# Side-chain changes in a minibinder against a DUF2203 family protein

The binder covered a largely nonpolar surface of a bacterial DUF2203 family protein, formed by helices and neighbouring loops and strands, with polar and charged groups scattered across it.

Target sequence: MAEYKTKRIFTYEEALEALPQVQKITTEAIQEISVLAAQIFALRDEDQKKRYEKQQAVIVNNWVQTLEQMGCEVKGLWLVDFDNGEGYYCWQYPESNLEYFHGYTEGFAGRSKLF

Starting binder, 64 residues in three helices: MSYFELFLKYQNDEEKQKELYEIFKEIRKELKKKGDFGKEAKDLLQTFYHVKLNLEFIAYKKKR

All structures and binding outcomes were computed, with no experimental measurements behind them. Each mutant was made from the working design, the best binder so far, and its changes were kept only where stated.

## 1. Positions 7 and 8

Under the changes phenylalanine 7 to methionine and leucine 8 to serine, predicted affinity fell sharply. In the first helix, Phe7 had rested on target Leu77 and Trp78, and Leu8 on target Tyr93. Both replacements only grazed the target, suggesting that lost nonpolar contact was costly.

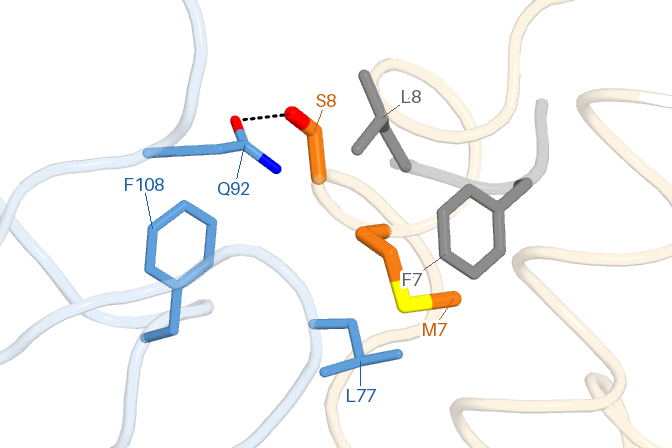
Phenylalanine 7 to methionine and leucine 8 to serine (old side chains gray, overlaid on the new pose; new ones orange), with target Leu77, Gln92 and Phe108 (blue). Here and below, any dashes link polar atoms that lie close in one sampled model; the text goes by what most predictions agree on, which may be fewer bonds.

## 2. Position 49

With tyrosine 49 to asparagine, modelled binding suffered greatly. This third-helix ring had spanned target Ala37, Ile40, Glu53 and Gln56. Asparagine reached only Ala37 and Gln56, and its hydrogen bond to the latter apparently could not replace that coverage.

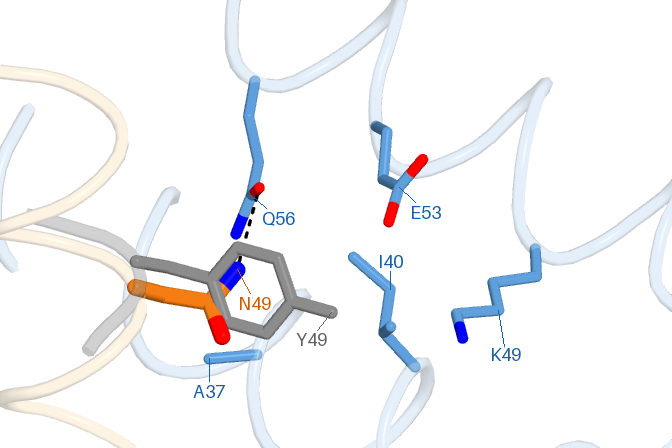
Tyrosine 49 to asparagine, with target Ala37, Ile40, Glu53 and Gln56.

## 3. Position 8

Of the working design and the leucine 8 to aspartate mutant, the better predicted binder was by far the working design. Aspartate added a hydrogen bond to target Gln92 but lost contact with target Tyr93. Like serine, it may have been too small and polar here.

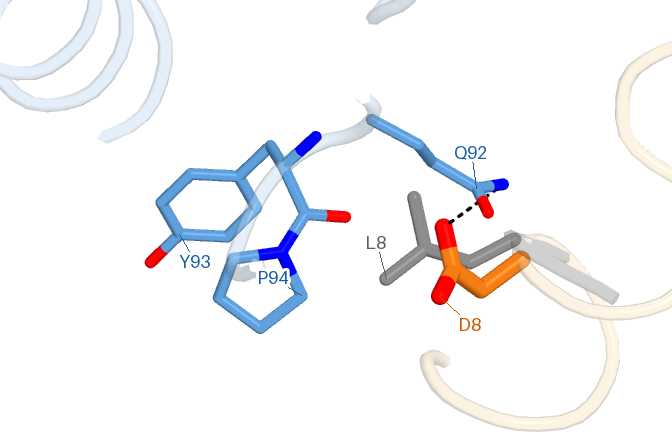
Leucine 8 to aspartate, with target Gln92, Tyr93 and Pro94.

## 4. Positions 12 and 50

The mutant combining asparagine 12 to leucine and histidine 50 to leucine was predicted to bind less strongly than the working design. Leu12 added contact with target Leu79. However, His50 had touched target Ile30, Ile33 and Trp78 and hydrogen-bonded to Ser34 and Trp78, whereas Leu50 merely lay against Trp78, a plausible source of the decline.

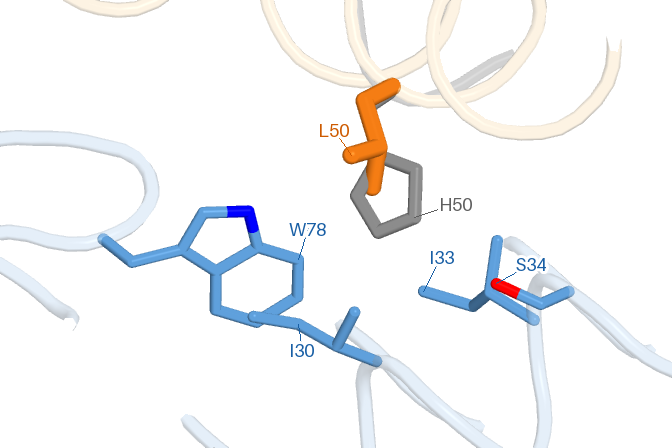
Histidine 50 to leucine, with target Ile30, Ile33, Ser34 and Trp78.

## 5. Positions 37 and 57

If tested, phenylalanine 37 to tyrosine with phenylalanine 57 to leucine would be expected to come out ahead of the working design. Loop residue 37 stayed on target Phe41. Leu57 kept target Val64 and Gly76 while trading Val74 and Lys75 for Leu77, and binder Lys61 gained a salt bridge to target Glu68. The smaller leucine may have let the helix end settle better. Both changes were kept.

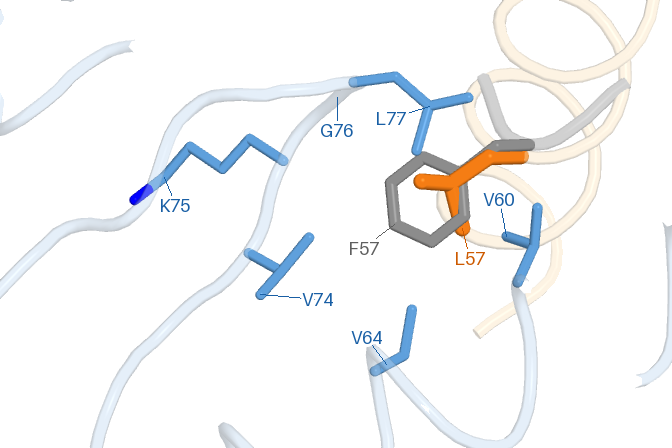
Phenylalanine 57 to leucine, with target Val64, Val74, Gly76 and Leu77.

## 6. Positions 7 and 11

With phenylalanine 7 to methionine and glutamine 11 to tryptophan applied, predicted binding was greatly reduced. Trp11 spread over target Lys75, Gly76, Leu79 and Phe108, but Met7 scarcely reached target Leu77 and Trp78. This again implicated the Phe7 ring, though it was never changed alone.

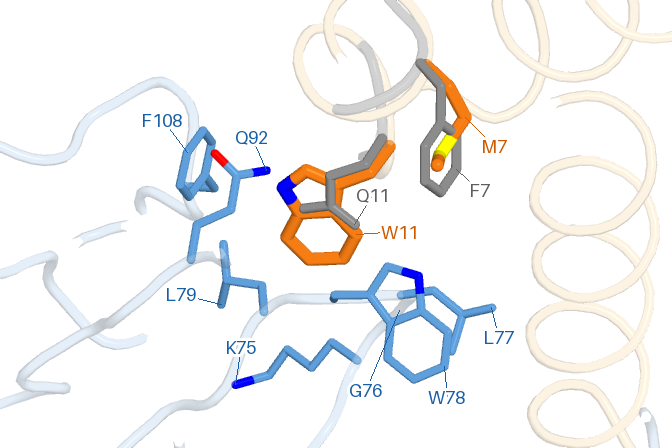
Glutamine 11 to tryptophan and phenylalanine 7 to methionine, with target Lys75 through Leu79.

## 7. Positions 45 and 53

Under leucine 45 to arginine and leucine 53 to glutamine, computed affinity hardly moved. Arg45 still leaned on target Phe41, and Gln53 retained target Gln56 and Val60 while losing Ile33. The carbon stems of these polar residues probably stood in for leucine.

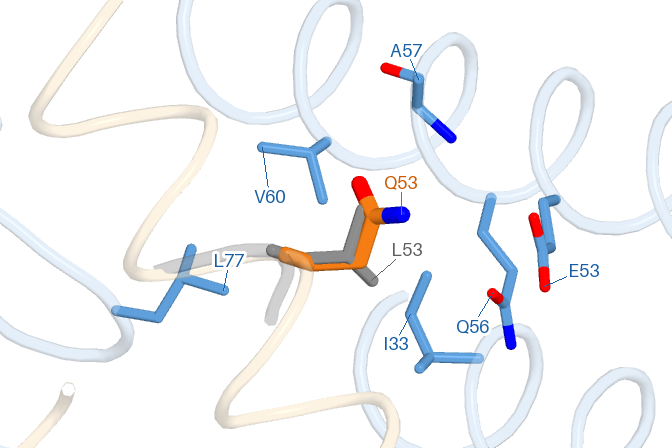
Leucine 53 to glutamine, with target Ile33, Gln56 and Val60.

## 8. Positions 50 and 61

For histidine 50 to tyrosine with lysine 61 to methionine, modelled binding was essentially unaffected. Tyr50 lost histidine's hydrogen bonds but held a ring against target Ile33 and Trp78. Met61 met target Val64 and Val74, while binder Arg64 took over the salt bridge to target Glu68, perhaps compensating.

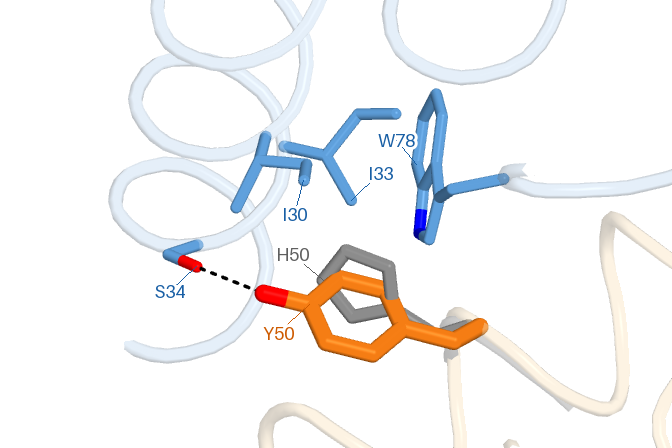
Histidine 50 to tyrosine, with target Ile33, Ser34 and Trp78.

## 9. Positions 4 and 53

Between the working design and the mutant carrying phenylalanine 4 to arginine and leucine 53 to histidine, predictions strongly favored the working design. Arg4 only brushed target Tyr93, where the ring had rested. His53 hydrogen-bonded to target Gln56 but left Ile33, and binder Gln46 and His50 lost their bonds to target Ser34. Either change could have been responsible.

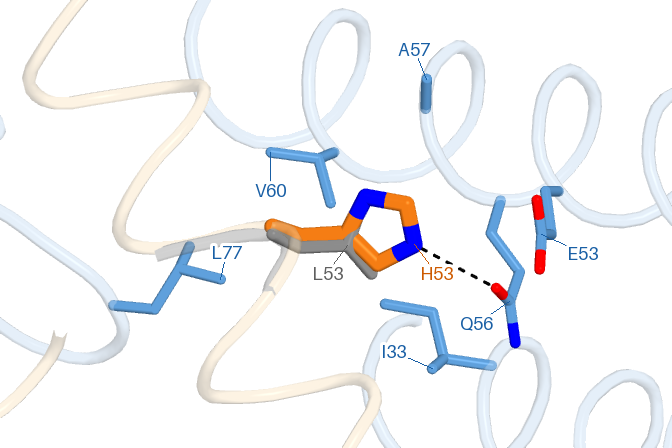
Leucine 53 to histidine, with target Ile33, Gln56, Ala57 and Val60.

## 10. Positions 28 and 37

The mutant with arginine 28 to serine and tyrosine 37 to phenylalanine was predicted to bind about as strongly as the working design. Ser28 gave up most contact with target Phe41 but removed a positive charge near target Lys49, possibly an even trade. Either ring at binder position 37 covered Phe41.

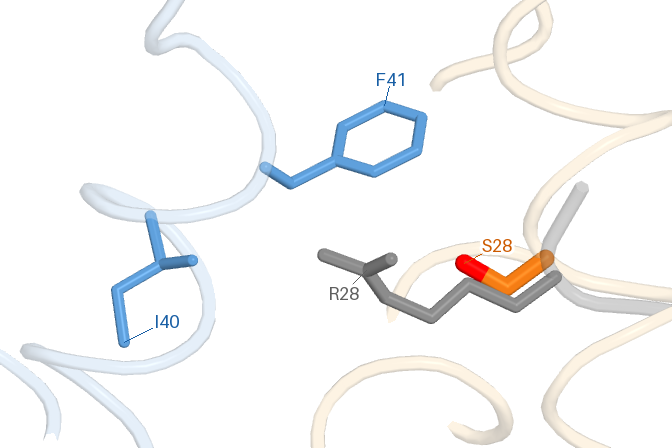
Arginine 28 to serine, with target Ile40 and Phe41.

## 11. Position 45

Leucine 45 to valine was expected to come out ahead of the working design. Valine kept the contact with target Phe41 and added Ala37, suggesting that its compact, branched shape fitted this helical face better. The change was carried forward.

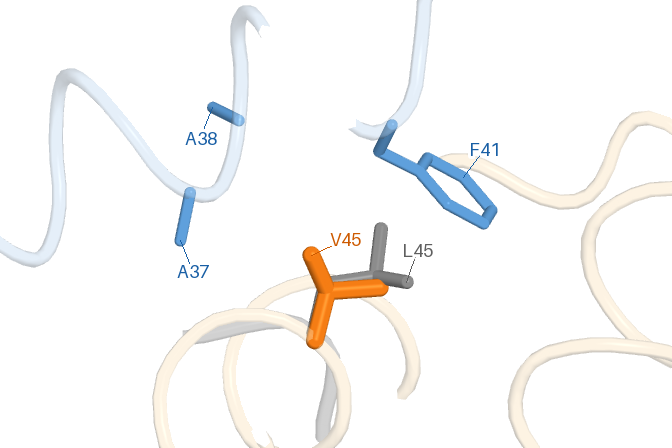
Leucine 45 to valine, with target Ala37, Ala38 and Phe41.

## 12. Positions 45 and 53

With valine 45 to threonine and leucine 53 to isoleucine applied, computed binding was much reduced. The more polar Thr45 lost target Ala37. Ile53 added target Leu77, but binder Leu57 left target Val64 and the salt bridge to target Glu68 broke. The third helix may have sat less well, through either change.

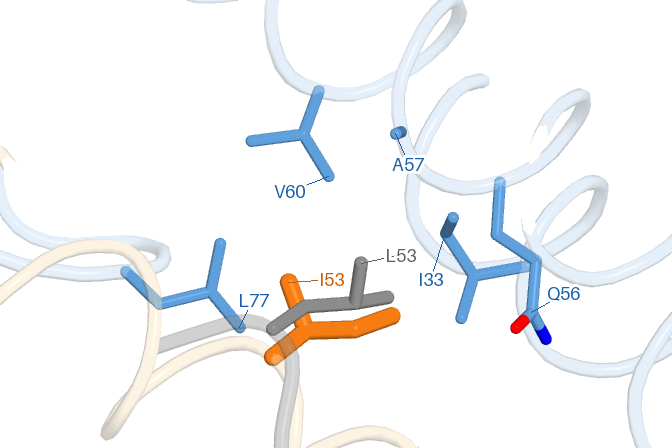
Leucine 53 to isoleucine, with target Ile33, Gln56, Val60 and Leu77.

## 13. Position 9

Under lysine 9 to phenylalanine, predicted affinity stayed about the same. Neither side chain touched the target consistently, so the added ring presumably had nothing to bury.

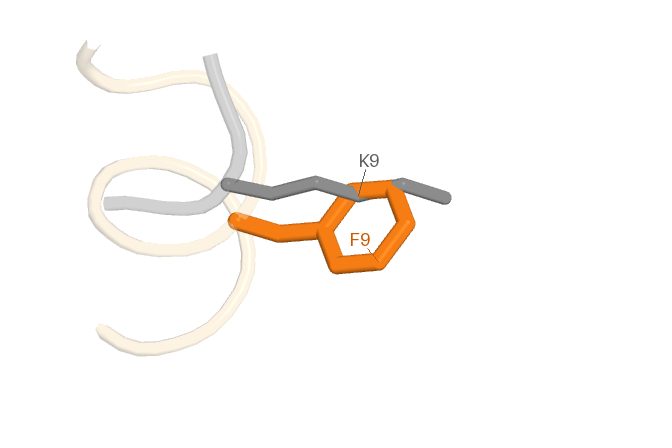
Lysine 9 to phenylalanine, with no target residue nearby.

## 14. Positions 11 and 54

With glutamine 11 to tyrosine and asparagine 54 to isoleucine, modelled binding suffered severely. Gln11 had touched target Leu77 and Leu79, and Asn54 had hydrogen-bonded to the Leu77 backbone, which an isoleucine side chain cannot do. The mutant could not be placed reliably, so no new contacts explained the result.

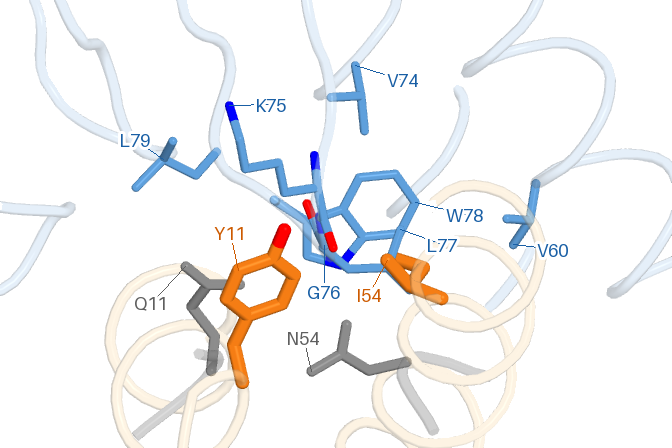
Glutamine 11 to tyrosine and asparagine 54 to isoleucine, overlaid on the earlier pose, with target Val74 through Leu79.

## 15. Positions 11 and 64

Of the working design and the mutant with glutamine 11 to serine and arginine 64 to glutamine, the better predicted binder was the mutant. Ser11 exchanged packing against target Leu77 and Leu79 for hydrogen bonds to target Gln92 and the Leu77 backbone. Binder residue 64 lost only a marginal contact with target Glu68, making serine the likelier contributor. Both changes were kept.

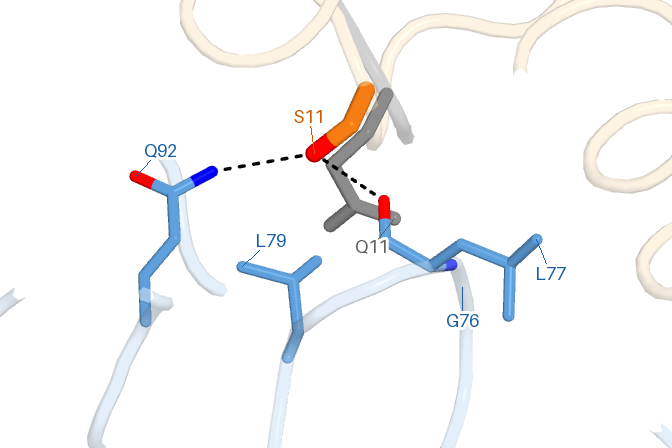
Glutamine 11 to serine, with target Leu77, Leu79 and Gln92.

## 16. Positions 50 and 60

The mutant with histidine 50 to phenylalanine and tyrosine 60 to lysine was computed to bind about as strongly as the working design. Phe50 retained target Ile30, Ile33 and Trp78 without hydrogen bonds, suggesting that a flat ring mattered most. A new hydrogen bond from Lys60 to target Asn61 may also have compensated.

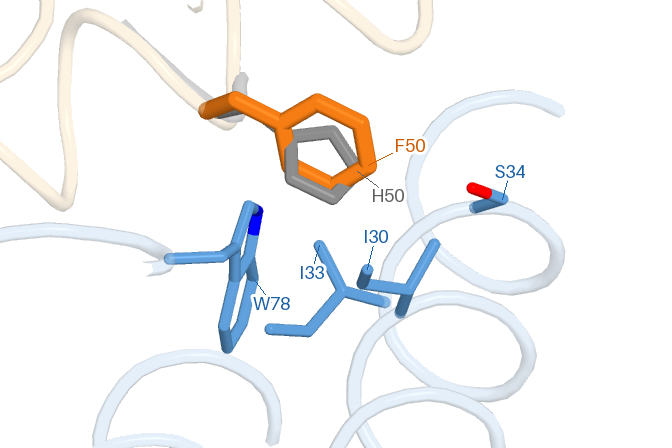
Histidine 50 to phenylalanine, with target Ile30, Ile33 and Trp78.

## 17. Positions 32 and 54

If tested, lysine 32 to isoleucine with asparagine 54 to serine would be expected to fall behind the working design. Both positions kept their packing but lost hydrogen bonds to the target backbone: residue 32 to Phe41 and Leu43, and residue 54 to Leu77. Isoleucine lacks a side-chain donor, and serine was probably too short.

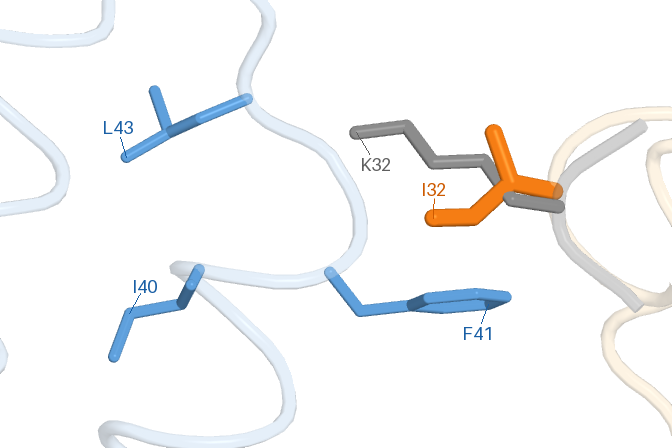
Lysine 32 to isoleucine, with target Ile40, Phe41 and Leu43.

## 18. Positions 9 and 26

With lysine 9 to phenylalanine and glutamate 26 to lysine applied, predicted binding was maintained. Neither position engaged the target steadily before or after, which probably explained why even a charge reversal was tolerated.

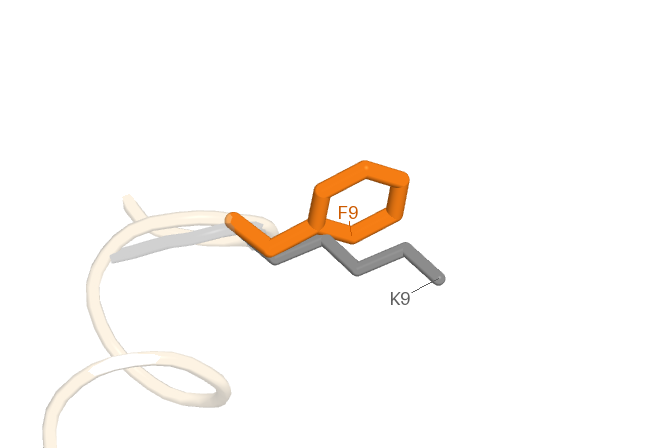
Lysine 9 to phenylalanine, with no target residue close enough to draw.

## 19. Positions 49 and 53

Under tyrosine 49 to histidine and leucine 53 to alanine, modelled affinity remained roughly level. His49, unlike the earlier asparagine, preserved contact with target Ile40 as well as Ala37 and Gln56. Ala53 largely withdrew from the interface, a loss perhaps offset by a salt bridge from binder Lys52 to target Glu53.

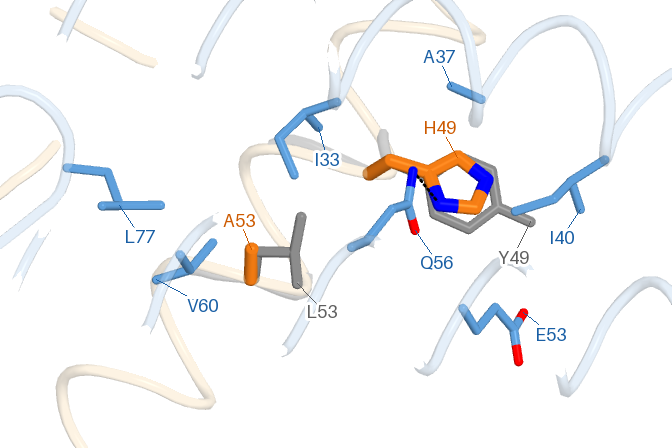
Tyrosine 49 to histidine and leucine 53 to alanine, with target Ala37, Ile40, Gln56 and Val60.

## Final design and the target's preferences

The best design was mutant 15, predicted to bind far better than the start. It carried glutamine 11 to serine, phenylalanine 37 to tyrosine, leucine 45 to valine, phenylalanine 57 to leucine and arginine 64 to glutamine.

Final sequence: MSYFELFLKYSNDEEKQKELYEIFKEIRKELKKKGDYGKEAKDLVQTFYHVKLNLELIAYKKKQ

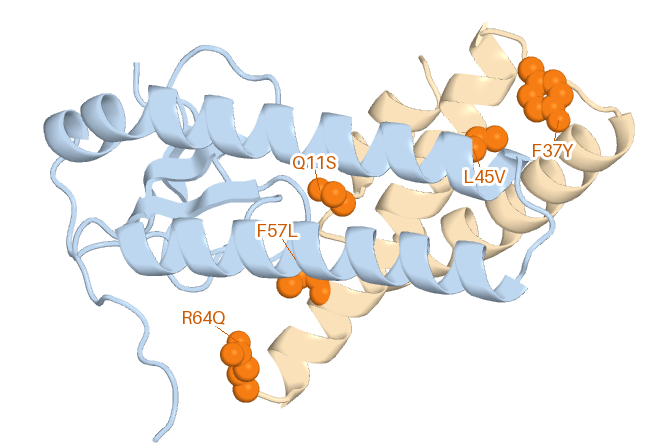
The final complex, with the target pale blue, the binder pale orange and side chains differing from the start as orange spheres.

Single changes gave the clearest evidence. The predictions favored leucine at binder position 8 near target Gln92 and Tyr93, valine at 45 against target Ala37 and Phe41, and a ring at 49 reaching target Ile40.

Less directly, paired changes favored rings at binder positions 4, 7 and 50 over target Ile30, Leu77, Trp78 and Tyr93, and leucine at 57 beside target Val64. They also favored polar side chains able to bond to the target backbone, as binder Ser11, Lys32 and Asn54 did.

Binder positions 9, 26 and 28 tolerated the changes tried. Position 53 accepted glutamine and alanine, whereas histidine and isoleucine appeared only in pairs with much weaker predicted binding. Above all, the predictions disfavored small polar residues at 8 and 49, and mutants that removed the rings at 4, 7 or 50 or the bonds to the target backbone.